# Nanobody substitutions at an interface with Hfq

The target was the bacterial RNA-binding protein Hfq.

Target sequence: MGKAINLQDMFLNQVRKEGIGVTIYLMNSVQLRGLVRGFDAFTVLLDTPGKPTQLVYKHAVASIVPSRPIGGGRGHDEHPEEHQTEE

Starting nanobody, numbered sequentially along the chain: QVQLQESGGGLVAAGGSLRLSCAASGNISSFLLMGWYRQAPGKERELVASIFSGGGTNYADSVKGRFTISRDNAKNTVYLAMASLKPEDTAVYYCAAYSTPGGPNTLDLRKVYIYWGQGTQVTVSS

Co-folded model of the target and the binder:
């Protein structure tokens, strides 16, 4: 088997580089919002204004939703304080 | 369902250029990531370049500065412009597309679908 793409790491690196805010949905349906500060093989650091940086284990992550399309290039997101109610 | 068809491969002299295309039949807006892999004889398939639906790109170190990936979401097509080709670029090039249930901008690790093209041969002669 050749060198496999690590889709999660590529996604995390891109949102970190572009300053795109994310909502991380955990396997237990908990939602975490913030900016990706960094990550390693096992964890993600998520930064939300006015709160301590959260350490999120990668194995607990179900999905990651960016606040805008990756690669859009429209300047840096603010931390997402305002949010629409979802069903 | 989704089918990917590559084109643009062939024989080219070292230092030359080729442009690969990969057309998807189906709803391309549901792909989070599209890209190109290559596999040379006796070697493992390796990522060459990838592009997110919004345009963020990634390149293998061996092709940076020589290859350019681009994407036309309206045409469901991804392109690989290859310049300054070397004999070591000789390989079968495969188009790949990744989708998840959350649409083209969401990473959903619970269900990732990977689609592959049939491959197109690129041969670079010295």
């Amino acid at each position: 088997m050749g060198k496999a793409i690590n889709l999660q790491d590529m996604f995390l690196n891109q949102v970190r580089k572009e300053g795109i805010g994310v909502t991380i949905y955990l396997m237990n349906s908990v939602q975490l919002r913030g900016l990706v500060r960094g990550f390693d093989a096992f964890t993600v650091l998520l930064d939300t204004p006015g709160k301590p940086t959260q350490l999120v284990y990668k194995h607990a992550v179900a999905s990651i939703v960016p606040s805008r399309p990756i690669g859009g290039g429209r300047g840096h997101d603010e931390h997402p304080e305002e949010h629409q109610t979802e069903e | 369902q989704v089918q990917l068809q590559e084109s643009g491969g062939g024989l080219v002299a070292a230092g030359g250029s080729l442009r690969l295309s990969c057309a998807a039949s189906g709803n391309i807006s549901s792909f989070l990531l599209m890209g190109w892999y290559r596999q040379a004889p006796g070697k493992e398939r390796e990522l060459v370049a990838s592009i997110f639906s919004g345009g963020g790109t990634n390149y293998a170190d061996s092709v940076k500065g020589r290859f350019t990936i681009s994407r036309d979401n309206a045409k469901n097509t991804v392109y690989l412009a290859m310049a300054s080709l070397k004999p070591e670029d000789t390989a079968v090039y495969y188009c790949a597309a990744y989708s998840t249930p959350g649409g083209p901008n969401t990473l959903d690790l619970r269900k990732v679908y990977i689609y592959w093209g049939q491959g197109t041969q690129v041969t670079v002669s010295s």

All structures and effects on binding described here were calculated, and none was measured.

## The CDR loops at the target's helix and strand

Trial 1 introduced L32D in CDR1, which was computed to be strongly unfavorable. The leucine had rested against target helix residues L7 and F11, whereas the variant could not be placed reliably on the target. A charged carboxylate was probably a poor partner for this nonpolar patch.

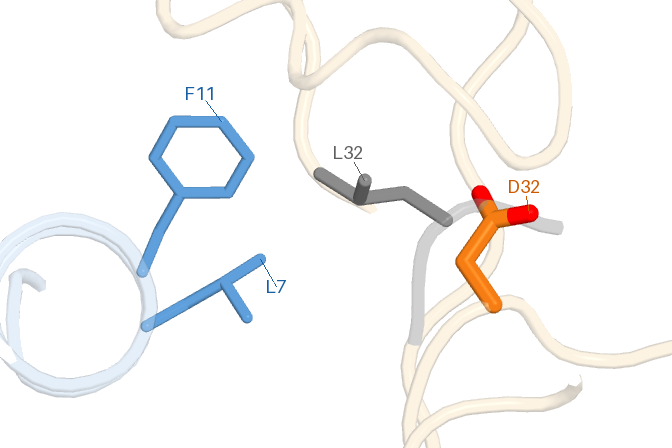
L32D beside target L7 and F11, with the old side chain in gray, the new one in orange and target residues in blue. Throughout, dashed lines are the polar contacts of just the one model drawn; only those that persist from model to model count as bonds in the text.

In trial 2, T106N in CDR3 came out behind the starting design in the prediction. The threonine had contacted V65 on a target strand, and with asparagine the binding geometry became uncertain. Threonine's branched, partly nonpolar side chain may have suited the valine better.

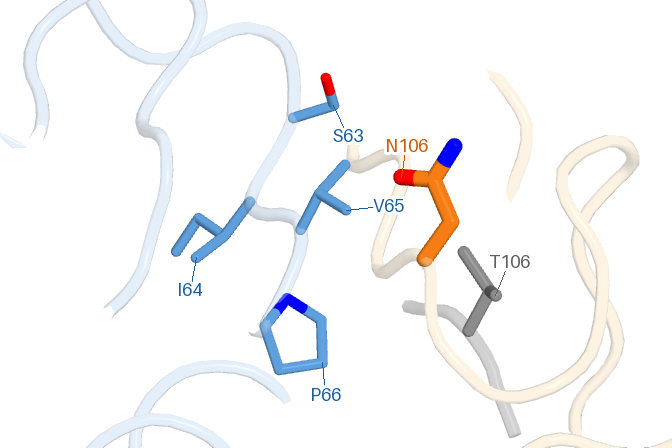
T106N with target S63, I64, V65 and P66.

Trial 3 combined G54N in CDR2 with L109Y in CDR3 and was predicted to impair binding. Binder G54 had formed a backbone hydrogen bond with target G72, while binder L109 had lain against target Q8 and V61 and bonded to the backbone of A62. No dependable model of the complex emerged. Either larger side chain could have crowded a close backbone approach.

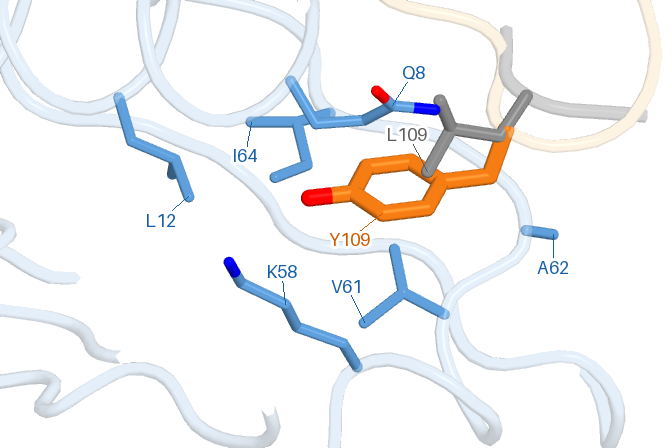
L109Y among target Q8, K58, V61, A62 and I64.

With D108N in CDR3, trial 4, predicted affinity was much higher, and this variant became the best design so far. The aspartate had packed against target S63. The asparagine only grazed target A62 and S63, although neighboring binder L109 gained contact with S63. These small shifts did not explain so large an effect, but removing a negative charge beside the target strand may have helped.

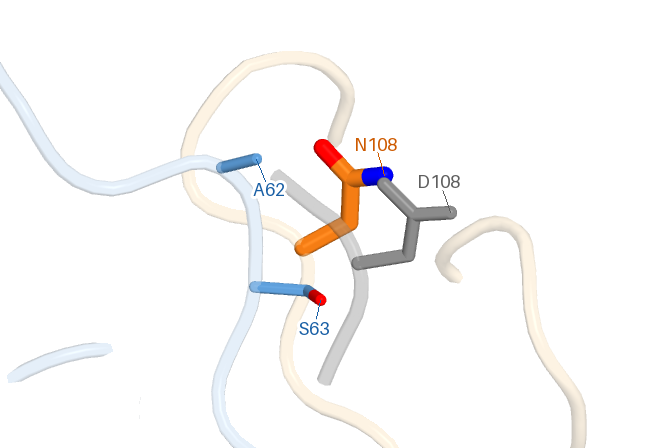
D108N next to target A62 and S63.

## CDR1 and CDR2 at the target's N-terminal helix

L33T in CDR1, trial 5, was predicted to destabilize the complex relative to the D108N design. Leucine had reached both L7 and M10 of the target, but threonine reached only L7. The shorter, more polar side chain apparently covered less of this hydrophobic surface.

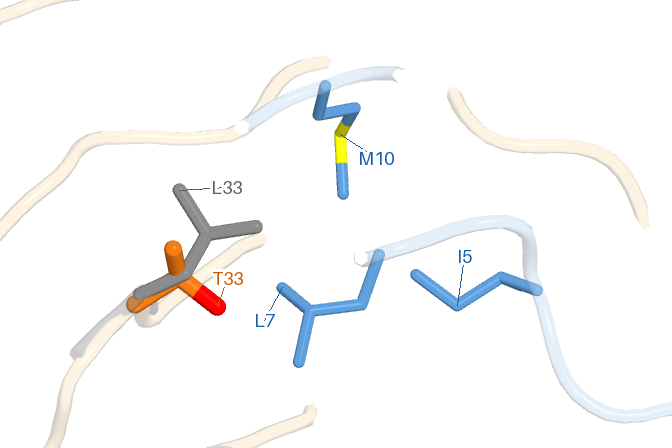
L33T near target I5, L7 and M10.

Trial 6 paired F52N and G54K in CDR2, and predicted affinity was far lower. The binder's F52 ring had bridged target M10, F11 and Q14 in the helix and I70 in a loop, while binder G54 had bonded to the target G72 backbone. The variant had no well-defined binding mode. Loss of the ring was a plausible cause, though the long, charged lysine could also have interfered.

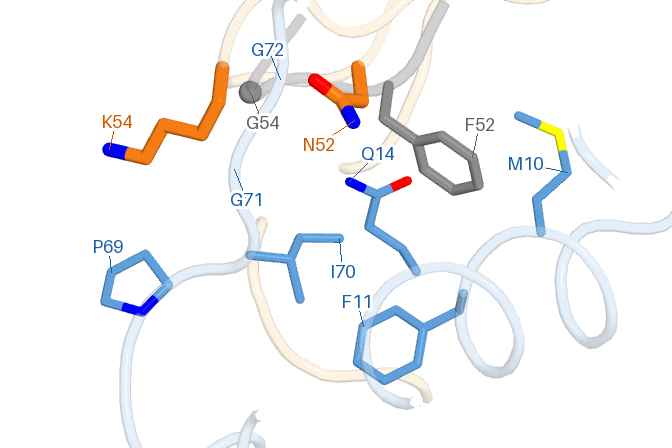
F52N and G54K with target M10, F11, Q14, I70 and G72.

Trial 7 made L32N, G56N and V112N, one in each CDR, and came out far behind in the prediction. Binder G56 had only skimmed target I70 and G71, whereas N56 packed on G71 and hydrogen-bonded to target Q14 and E18. Binder N58 also gained a bond to target Q14. However, binder N32 and N112 kept only faint contact with target L7, position 32 lost target F11, and binder L109 lost target S63. The new polar bonds seemed unable to compensate for the lost hydrophobic packing.

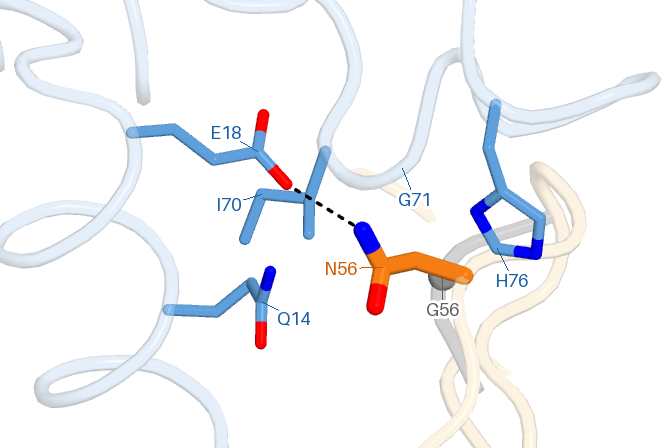
G56N beside target Q14, E18, I70 and G71.

## CDR3 and the target strand

The CDR3 substitutions N105Y, N108S and L109F in trial 8 were computed to be unfavorable. Binder Y105 met target P69, as the asparagine had, and contact at binder position 108 remained marginal. Binder F109 retained most of the leucine's partners and its backbone bond to target A62, but lost target S63. Contact with target M10 was gained by binder L47 and lost by binder F52. Nothing in these changes singled out one substitution.

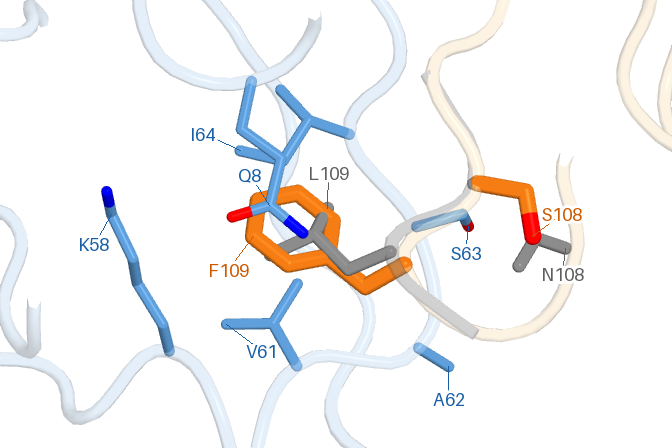
L109F and N108S with target Q8, K58, V61, A62 and S63.

Trial 9, L109M with R110H, was predicted to improve binding, and both were carried forward alongside D108N. Binder M109 gave up target S63 and I64 but packed on A62, kept the backbone bond to it, and added a bond from its own backbone to target Q8. Binder R110 had leaned on target M27, whereas H110 lay against target H59 and hydrogen-bonded to the V61 backbone. Framework Y37 of the binder also engaged target A4 and the I5 backbone. The added hydrogen bonds may have anchored the binder better, but this trial did not separate the two substitutions.

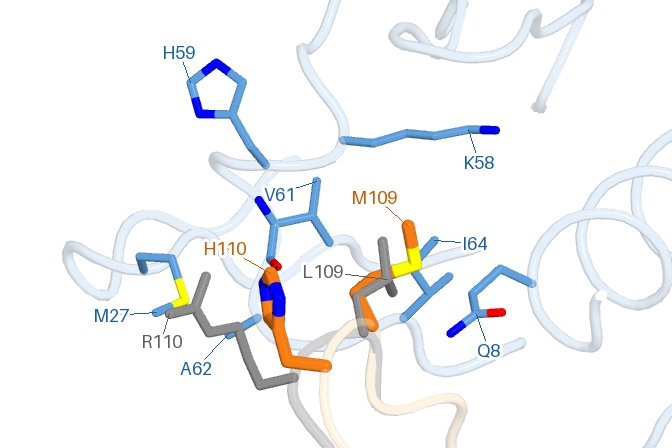
L109M and R110H with target Q8, M27, H59, V61 and A62.

For P101G in CDR3, trial 10, predicted affinity was lower than for the best design so far. Neither residue contacted the target consistently, and the only change was that binder H110 reached target M27. The contacts did not account for the loss.

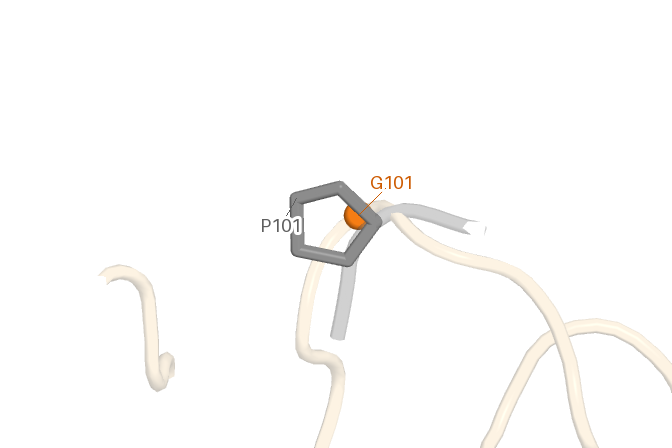
P101G, with no target residue near enough to be drawn.

## The CDR loops across the helix, strand and adjoining loops

Trial 11 combined G56A, P101G and N105Y and came out ahead in the prediction, so all three were retained. Binder A56 kept the glycine's backbone bond to target I70 and added packing on target Q14 and I70. Binder G101 still had no persistent target contact, and Y105 stayed on target P69. Elsewhere, binder Y98 bonded to the target I5 backbone, and binder H110 gained target M27 and a bond to the K58 backbone. Binder G54 lost a backbone bond to target I70, and binder M109 lost its packing on target A62. The alanine methyl may have filled a small gap, but it was not tested alone. P101G, computed to be unfavorable by itself, either was outweighed or behaved differently here.

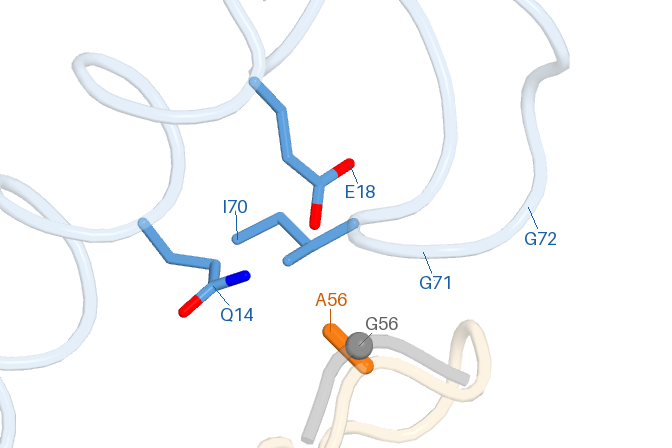
G56A near target Q14, E18, I70 and G71.

Together, F52Y, G55S and L107I in trial 12 were predicted to destabilize the complex markedly. Binder Y52 bonded to the target M10 backbone but stopped packing on M10 and F11. Binder S55 lacked the glycine's backbone bond to target I70. Binder I107 kept its backbone bond to target I64 but no longer packed on target L7 or I64. Binder Y37 and A56 also lost contacts, while binder N108 and K111 gained bonds to target Q8. Even these conservative replacements appeared to disturb a close fit, though their separate effects were unresolved.

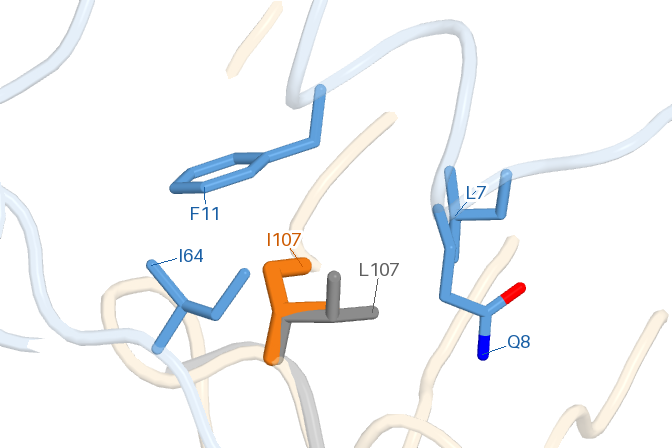
L107I among target L7, Q8, F11 and I64.

Y113T in CDR3, trial 13, left predicted affinity essentially unchanged and was not retained. Neither side chain made lasting contact with the target, consistent with a position outside the interface.

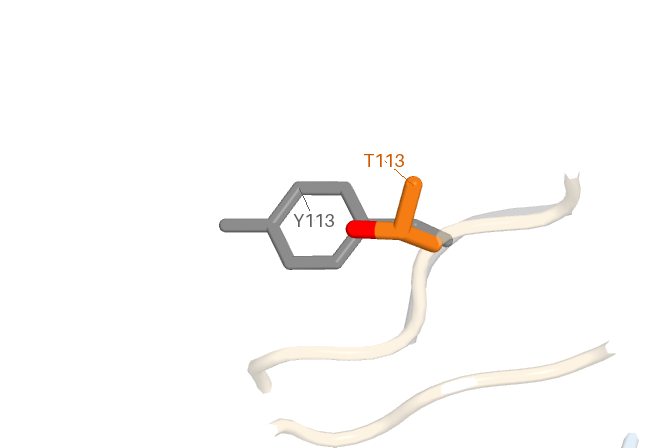
Y113T, with no target residue close enough to appear.

Trial 14 introduced T106H and H110Y, a pair computed to be highly unfavorable. Binder H106 kept target V65 and added packing and a hydrogen bond at target S63. Binder Y110 contacted target M27 and A62 and bonded to the H59 backbone, but lacked the histidine's bonds to the target K58 and V61 backbones. Binder M109 regained packing on target A62 and lost its bond to Q8. The larger ring at position 110 may have fitted poorly, although T106H could have contributed.

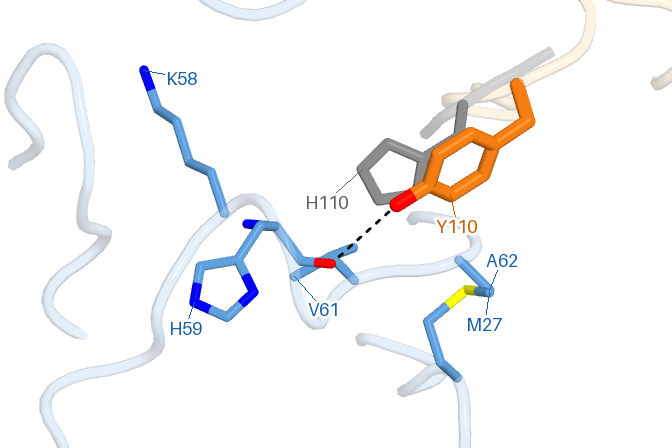
H110Y with target M27, K58, H59, V61 and A62.

Trial 15 restored the original arginine through H110R, which was predicted to impair binding severely. Arginine touched only target M27, forfeiting the packing on H59 and the bonds to the K58 and V61 backbones. This single substitution suggested that the compact imidazole suited the site and had contributed to the gain in trial 9.

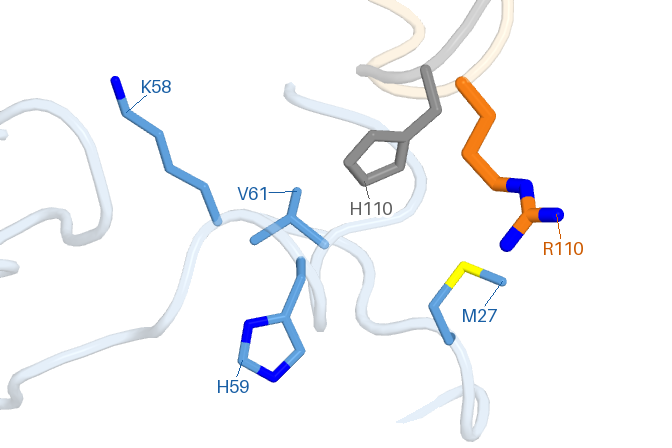
H110R beside target M27, K58, H59 and V61.

In trial 16, L32F and L33D in CDR1, with N58W in CDR2, fell far behind in the prediction. The original residues had together covered target L7, M10 and F11, and the variant's placement on the target was unreliable. A charge against this patch, crowding by the aromatic rings, or both could have been responsible.

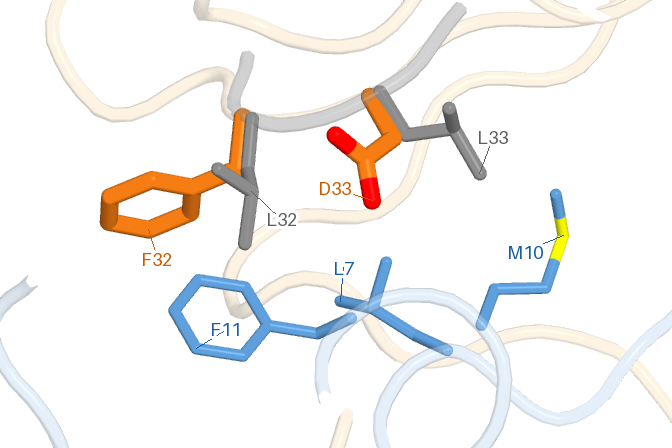
L32F and L33D with target L7, M10 and F11, with the variant overlaid on the earlier design's pose.

## The interface as a whole

The best design overall came from trial 11 and carried G56A, P101G, N105Y, D108N, L109M and R110H. Its predicted affinity was far higher than that of the starting nanobody, and its interface was modelled with confidence.

Final sequence: QVQLQESGGGLVAAGGSLRLSCAASGNISSFLLMGWYRQAPGKERELVASIFSGGATNYADSVKGRFTISRDNAKNTVYLAMASLKPEDTAVYYCAAYSTGGGPYTLNMHKVYIYWGQGTQVTVSS

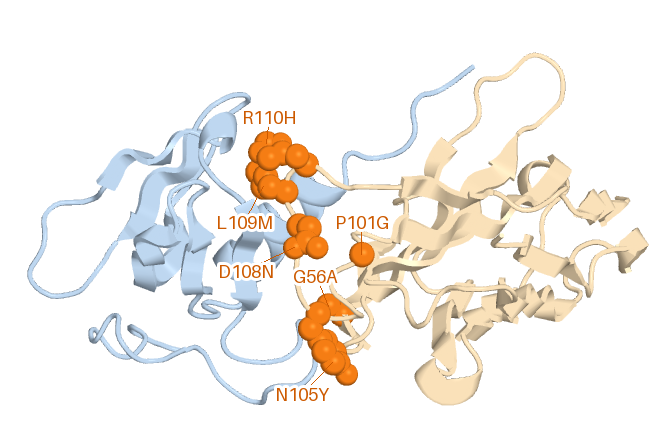
The whole final complex, with the target in pale blue, the binder in pale orange and side chains that differ from the start as orange spheres.

The predictions favored nonpolar coverage of target L7, M10 and F11, supplied by binder L32, L33, F52, L107 and V112. In CDR2, they favored small residues that let the backbone bond to target I70 and G72: glycine at 54 and 55, and alanine at 56.

Along the target strand, the favored CDR3 had threonine at 106, neutral asparagine at 108, and L107 and M109 pairing their backbones with target I64 and A62. Histidine was preferred at binder position 110, where it bonded to the target K58 and V61 backbones. Support was firmest for L32, L33, T106, N108 and H110 of the binder, each compared through a single substitution.

The predictions argued against polar or charged residues on the hydrophobic helix face, and against arginine at 110. Less conclusively, they disfavored larger side chains at binder positions 54 and 55, aromatic rings at 109, and hydrogen bonds gained at the expense of nonpolar packing.